Engineer: How does a nanobody grip a patch of strands and loops where a few hydrophobic side chains lie among many polar and charged ones? Any polar group it buries gives up water and needs a new partner. The target is a Cognatishimia protein of the polyketide cyclase / dehydrase and lipid transport family, or possibly one domain of it.

Target sequence: MEFTAKDDLDVPIEAAFDLLSDYDVIERMAMRRGVEVQRHNPEKPIGLGTSWDVEFEWRGKDVPMQAQIIKYERPDVLEIEAIMPGMDVVVHFELVALSKKRTRMHFHATSTAKTLPMRLLLQSLKLARSSIDRKIKERVSMQCRNLEERYAQAA

Starting nanobody: EVQLVESGGGLVQPGGSLRLSCAASRFTLSDYNTYWVRQAPGKGLEWVSEIQPNDGYIKYPDSVKGRFTISRDNAKNTLYLQMNSLRPEDTAVYYCAAERIRHFRSSPGGPSGYRGQGTLVTVSS

Computed backbone of the complex, before any changes:
Amino acid sequence: MEFTAKDDLDVPIEAAFDLLSDYDVIERMAMRRGVEVQRHNPEKPIGLGTSWDVEFEWRGKDVPMQAQIIKYERPDVLEIEAIMPGMDVVVHFELVALSKKRTRMHFHATSTAKTLPMRLLLQSLKLARSSIDRKIKERVSMQCRNLEERYAQAA
Amino acid sequence: EVQLVESGGGLVQPGGSLRLSCAASRFTLSDYNTYWVRQAPGKGLEWVSEIQPNDGYIKYPDSVKGRFTISRDNAKNTLYLQMNSLRPEDTAVYYCAAERIRHFRSSPGGPSGYRGQGTLVTVSS
């Protein structure tokens, strides 16, 4: 099952990529929301192969997840794979410079169910496709506004 | 069983050179993101070089750039670190490591990594 969205942000592409991939900040924000996050091999700088063990709550259950950066091509491409019980998700960000001061973010996510319960879950999401698409576009736009705000504060 | 075995450490004078080797067994090094880390006495681990899968991009921190060279011999399934112009602050136990990137894994599963037992490099007069 595939999801796509795009939006623009008033941030130069190199800064947008660096803010999008600032996992030290992202990890702290997740922990404030009760998400357990542990980065493997923290001595390495963030980049290709960086990985995490993650645990989060969904509908009253703790869900274990393993995440890894599987593409890291600064300043254009960031791709992360998340592996959960019965489901794999690949998240792809592609940034395109519109000008020296503006960037377009393309978001792509692909979910692959590996068990019958997860296949049934994806089928139920398919029935609500238009609502899910709207929520994803809202989240991508919120991400872009977040990056703009963080960029302005660092200036 | 996966193994990484480092060798080539020893005592060397400042300004000298050493070549470290890391032999891999039971997996193909070129399918992995491979790197060297070091641990100086009483300090944490410090990353010192990386080579991405299939002769991909090579990276060094500023502390060793221009002095250290990572390479891989795919026929011997061995990772190397050529260390030149050695300084006393390069004294450490050196470990090689490998981490799986999803595109190069032979089976499904989560991220994994391997690290050898280390080889000691001492740079002293």

Analyst: Every structure and binding effect here is computed rather than measured. Numbering runs sequentially along each chain, without an antibody scheme. The parent is the best design so far, initially the starting nanobody, which has no reliable pose on the target.

Engineer: What does Q52F do in the binder's CDR2?

Analyst: It scores below the parent, so Q52 stays. A polar amide becomes an aromatic ring, but neither design is placed with confidence, so contacts cannot explain the difference.

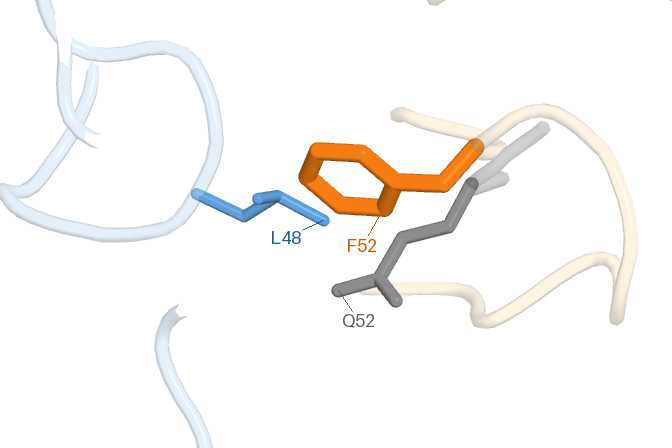
Q52F beside target L48, with the old side chain gray, the new one orange and the target blue. Each close-up shows one of several predicted models, with close polar atoms joined by dashes; the discussion ignores those that don't recur across predictions.

Engineer: And E99Q, in CDR3?

Analyst: Predicted binding is improved, and this variant becomes the parent. A credible pose emerges, with binder Q99 resting against target G49 and hydrogen bonding to its backbone. Glutamine keeps glutamate's shape while shedding the charge and adding a hydrogen bond donor, which may make it easier to bury against backbone.

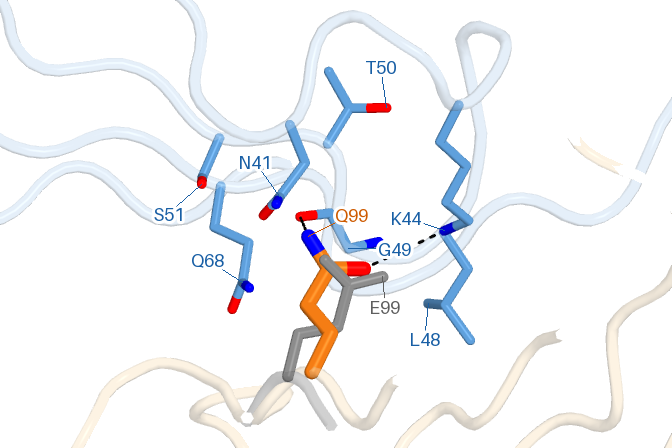
E99Q with target K44, L48, G49 and S51.

Engineer: How does Y35S/Q52L/I101D fare, with a swap in each CDR?

Analyst: It is strongly disfavored by the calculation and is dropped. In the parent, binder Y35 hydrogen bonds to target E43 and lies against target K44. Binder Q52 touches target L48, and binder I101 covers target L48 and I70. The variant has no dependable pose. A carboxylate facing those hydrophobic residues is a plausible cost, as is losing the tyrosine's reach, but the swaps cannot be judged separately.

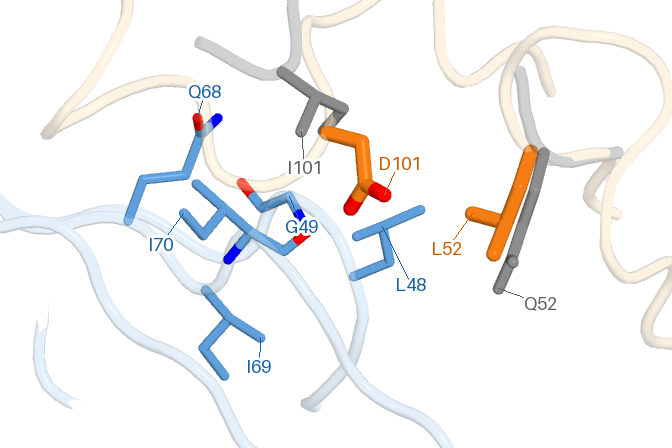
I101D and Q52L laid onto the parent's pose, near target L48, Q68 and I70.

Engineer: What about removing a CDR3 side chain with R102G?

Analyst: That scores far above the parent and is carried forward. Binder R102 forms a salt bridge with target E81 and leans on target Q68 and I83. Glycine gives those up, keeping only the backbone hydrogen bond to Q68. In return, the backbone of binder H103 bonds to target E81, and binder F104 gains packing against target Q66 and A67. The likely reading is that glycine lets the loop settle against the strands, and that this fit outweighs the salt bridge.

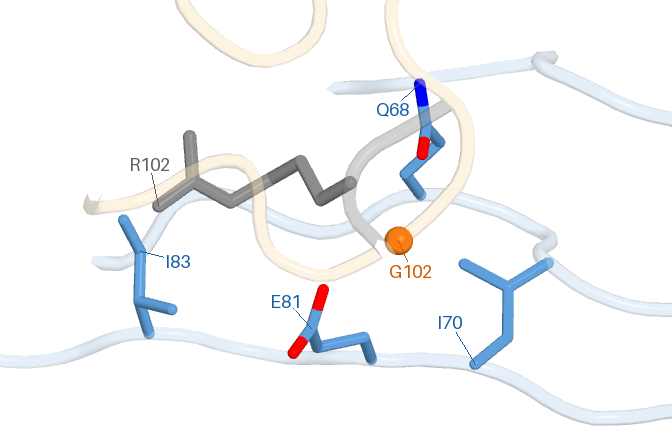
R102G with target Q68, I70, E81 and I83.

Engineer: What happens with R100S, in the same loop?

Analyst: It is predicted to be beneficial and joins the parent. Binder residue 100 hydrogen bonds to target Q68 through its backbone with either side chain, so the arginine has no evident job at the interface. Elsewhere, binder S112 gains a backbone hydrogen bond to target N41. A small adjustment of the loop may be responsible, though the contact at 100 itself doesn't explain the gain.

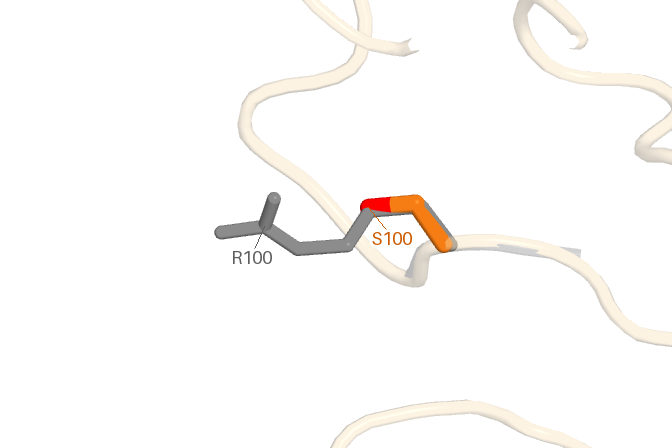
R100S, with no target residue close enough to be drawn.

Engineer: And the CDR3 combination Q99H/F104R/P111T?

Analyst: Predicted binding is sharply reduced, and the parent stands. The variant cannot be placed reliably, whereas all three original residues engage the target. Binder Q99 hydrogen bonds to target K44 and G49. Binder F104 lies across target Q66, A67, Q68, E81 and I83, and binder P111 makes backbone hydrogen bonds to target S51 and Q68 while packing there and on Q66. Disturbing any of these could matter, and the combination doesn't say which does.

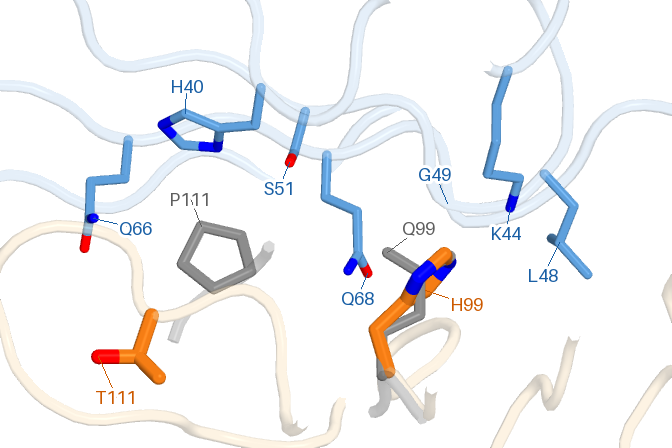
P111T and Q99H laid onto the parent's pose, near target K44, G49, S51 and Q68.

Engineer: How does G102H compare?

Analyst: It scores far below the parent. Histidine keeps the backbone bond to target Q68 and adds contact with target I70. However, binder H103 loses its backbone bond to target E81, and binder R105 loses its hold on target I83 and M84. The added side chain seems to unseat the stretch of loop that follows it.

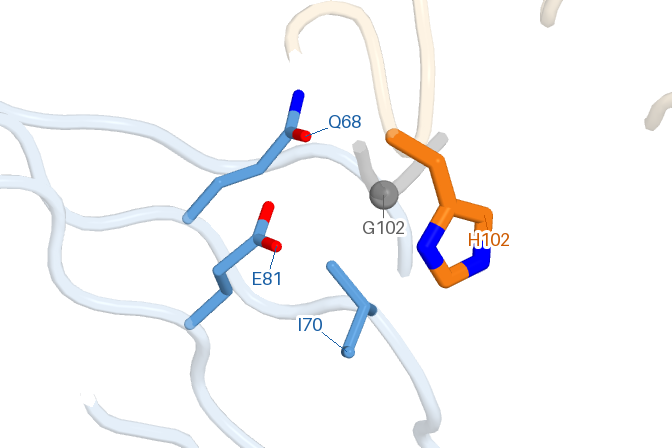
G102H with target Q68, I70 and E81.

Engineer: And G102A?

Analyst: Alanine is also predicted to be strongly deleterious, so glycine stays. Where binder G102 bonds to target Q68 through its backbone, adding a methyl leaves no trustworthy pose at all. Since the larger histidine and arginine still allow one, bulk alone is a poor explanation. The loop may need a backbone conformation that glycine adopts most easily.

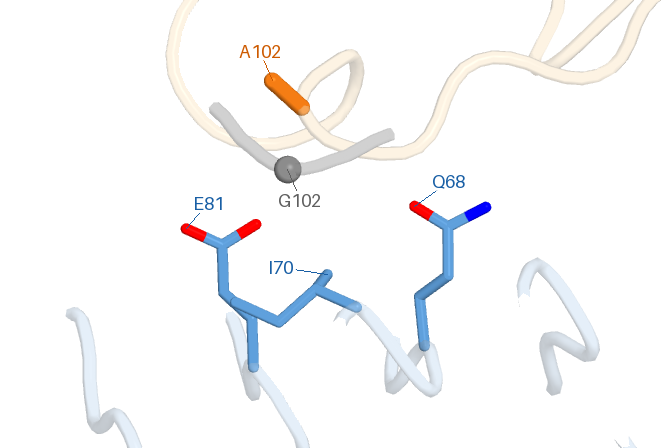
G102A beside target Q68, I70 and E81.

Engineer: Further along CDR3, what does S112D do?

Analyst: The calculation strongly disfavors it. Binder S112 sits against target H40 and makes a backbone hydrogen bond to target N41, while aspartate only grazes them. Binder P111 picks up contact with H40, but binder W47 loses target E43, binder F104 loses target E81, and binder R105 loses its bond to target M87. A charge may be hard to accommodate here, shifting the whole nanobody. The swap is left out.

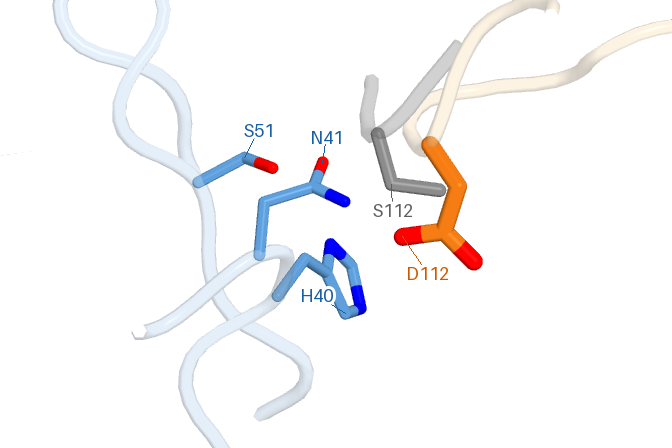
S112D with target H40, N41 and S51.

Engineer: What about R105W, also in CDR3?

Analyst: Predicted binding is greatly reduced, so the arginine is kept. Binder R105 lies along target I83, hydrogen bonds to the backbone of target M84 and M87, and forms a salt bridge with target D88. Tryptophan packs against target E81 and I83 but replaces none of those polar links. Binder F104 also loses target E81, and binder P111 its backbone bond to target Q68. This spot appears to suit a long, positive side chain with several hydrogen bond donors.

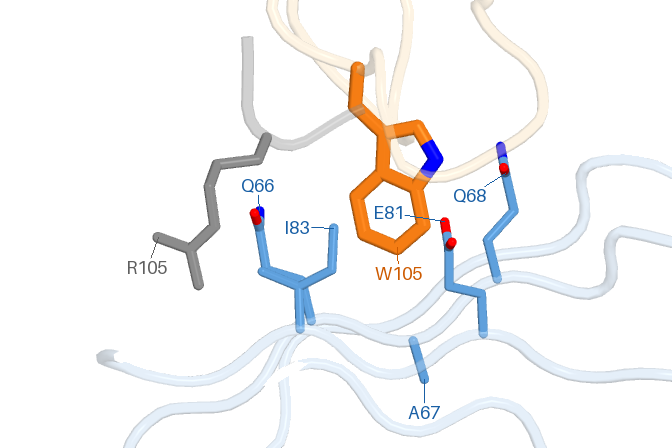
R105W, with the old binder laid onto the new pose, near target Q68, E81 and I83.

Engineer: And P111Q?

Analyst: It scores far below the parent and is set aside. Glutamine touches target H40 and hydrogen bonds to target D53 and Q66, but proline's backbone bonds to target S51 and Q68 disappear. So do the links from binder Q99, F104 and R105 to target K44, E81 and M84, respectively. The longer side chain apparently finds its partners at the expense of the loop's overall fit.

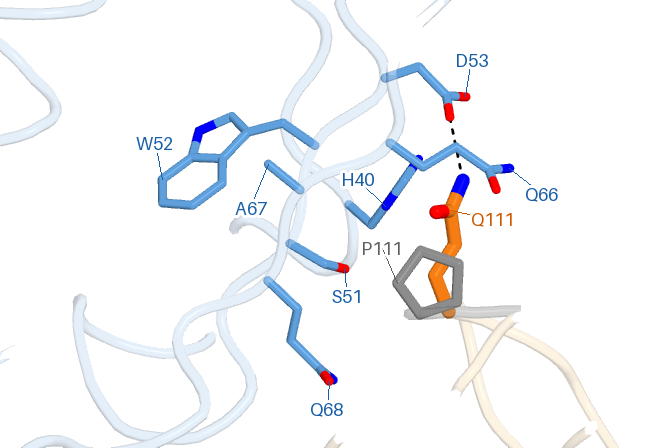
P111Q with target H40, S51, D53, Q66 and Q68.

Engineer: How does I101L/G102R/F104L come out?

Analyst: It is predicted to be highly deleterious, leaving the parent in place. Binder L101 keeps target L48 but loses I70. Binder R102 regains the salt bridge to target E81, yet binder L104 has no stable contact where phenylalanine had a broad footprint. Binder H103, R105 and W47 also lose contacts, despite gains at binder N33 and Q99. The earlier results make the arginine a suspect, but this variant doesn't isolate it.

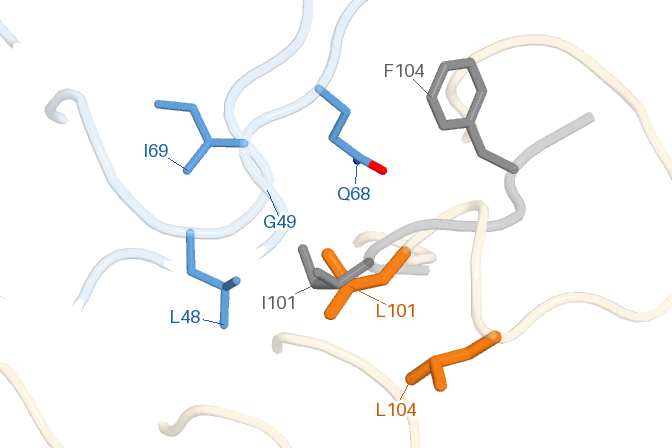
F104L and I101L, with the old binder laid onto the new pose, near target L48, G49 and Q68.

Engineer: What about F104L/P111S/S112Q?

Analyst: This variant is favored by the calculation and becomes the parent. With glycine at 102, binder L104 covers the same target residues as phenylalanine and adds a backbone hydrogen bond to target E81. Binder S111 keeps the backbone bond to target S51 and still touches Q68, though it loses the bond to Q68 and the packing on Q66. Binder Q112 preserves serine's contacts with target H40 and N41, and binder R105 gains packing against target D88. The credit belongs to the set, but leucine's contacts at 104 evidently depend on the surrounding swaps.

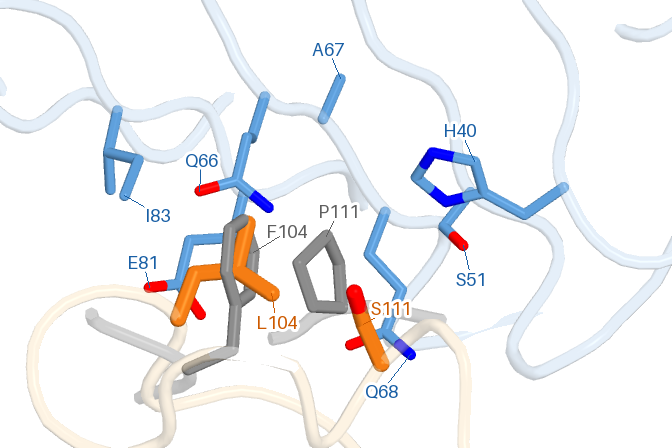
F104L and P111S with target S51, Q66, Q68, E81 and I83.

Engineer: What does G102R do alone on this parent?

Analyst: It scores far lower, and glycine is retained. Arginine loses the backbone bond to target Q68 and only brushes target E81. Binder N33, Q99 and S111 gain hydrogen bonds, but binder I101 leaves target I70, binder H103 loses its bond to target E81, and binder R105 its bond to target M87. Again, a side chain at 102 seems to displace its neighbors.

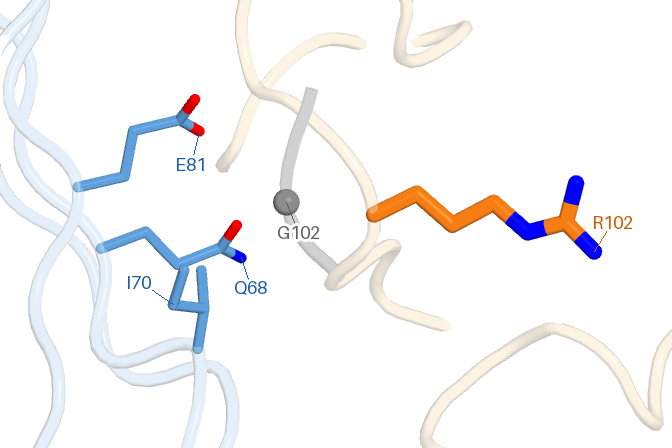
G102R with target Q68, I70 and E81.

Engineer: And L104I?

Analyst: Predicted binding is essentially unchanged, and the parent keeps leucine. Isoleucine meets the same target residues, Q66, A67, Q68, E81 and I83, and retains the backbone bond to E81. This surface seems indifferent to where the side chain branches.

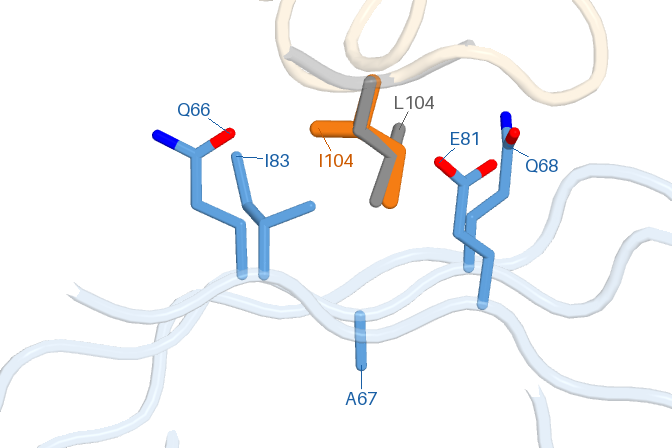
L104I with target Q66, A67, Q68, E81 and I83.

Engineer: Which design ranks best overall?

Analyst: The one carrying E99Q/R100S/R102G/F104L/P111S/S112Q, all in CDR3. It scores far above the start, and its interface is predicted with confidence.

Its sequence: EVQLVESGGGLVQPGGSLRLSCAASRFTLSDYNTYWVRQAPGKGLEWVSEIQPNDGYIKYPDSVKGRFTISRDNAKNTLYLQMNSLRPEDTAVYYCAAQSIGHLRSSPGGSQGYRGQGTLVTVSS

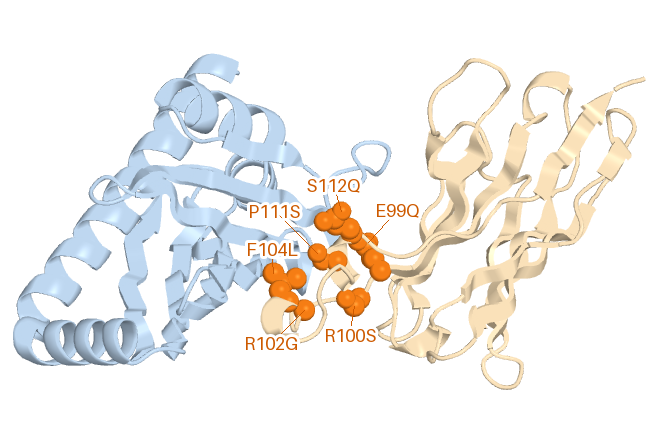
The whole final complex, with the target pale blue, the binder pale orange and side chains that differ from the start as orange spheres.

Engineer: So what does this target want from a binder?

Analyst: The predictions favor a CDR3 whose backbone does much of the polar work. Binder residues 100 and 102 bond to target Q68, 103 and 104 to target E81, 111 to target S51, and 112 to target N41. Glycine at 102 is the clearest preference, with serine favored over arginine at 100 and glutamine over glutamate at 99.

For packing, the modelled interface uses binder I101 over target L48 and I70, and a hydrophobic residue at 104, where leucine and isoleucine do about equally well. Arginine is favored at 105, reaching target D88 and the nearby backbone. Outside CDR3, binder Y35, L45 and W47 lie against the target's E43 to P45 loop, binder E50 pairs with target K44, and binder Q52 touches target L48, though most of these are not tested singly.

The predictions argue against alanine, histidine or arginine at binder position 102, tryptophan at 105, glutamine at 111 and aspartate at 112. Across those variants, new local contacts do not make up for lost ones along the rest of the loop.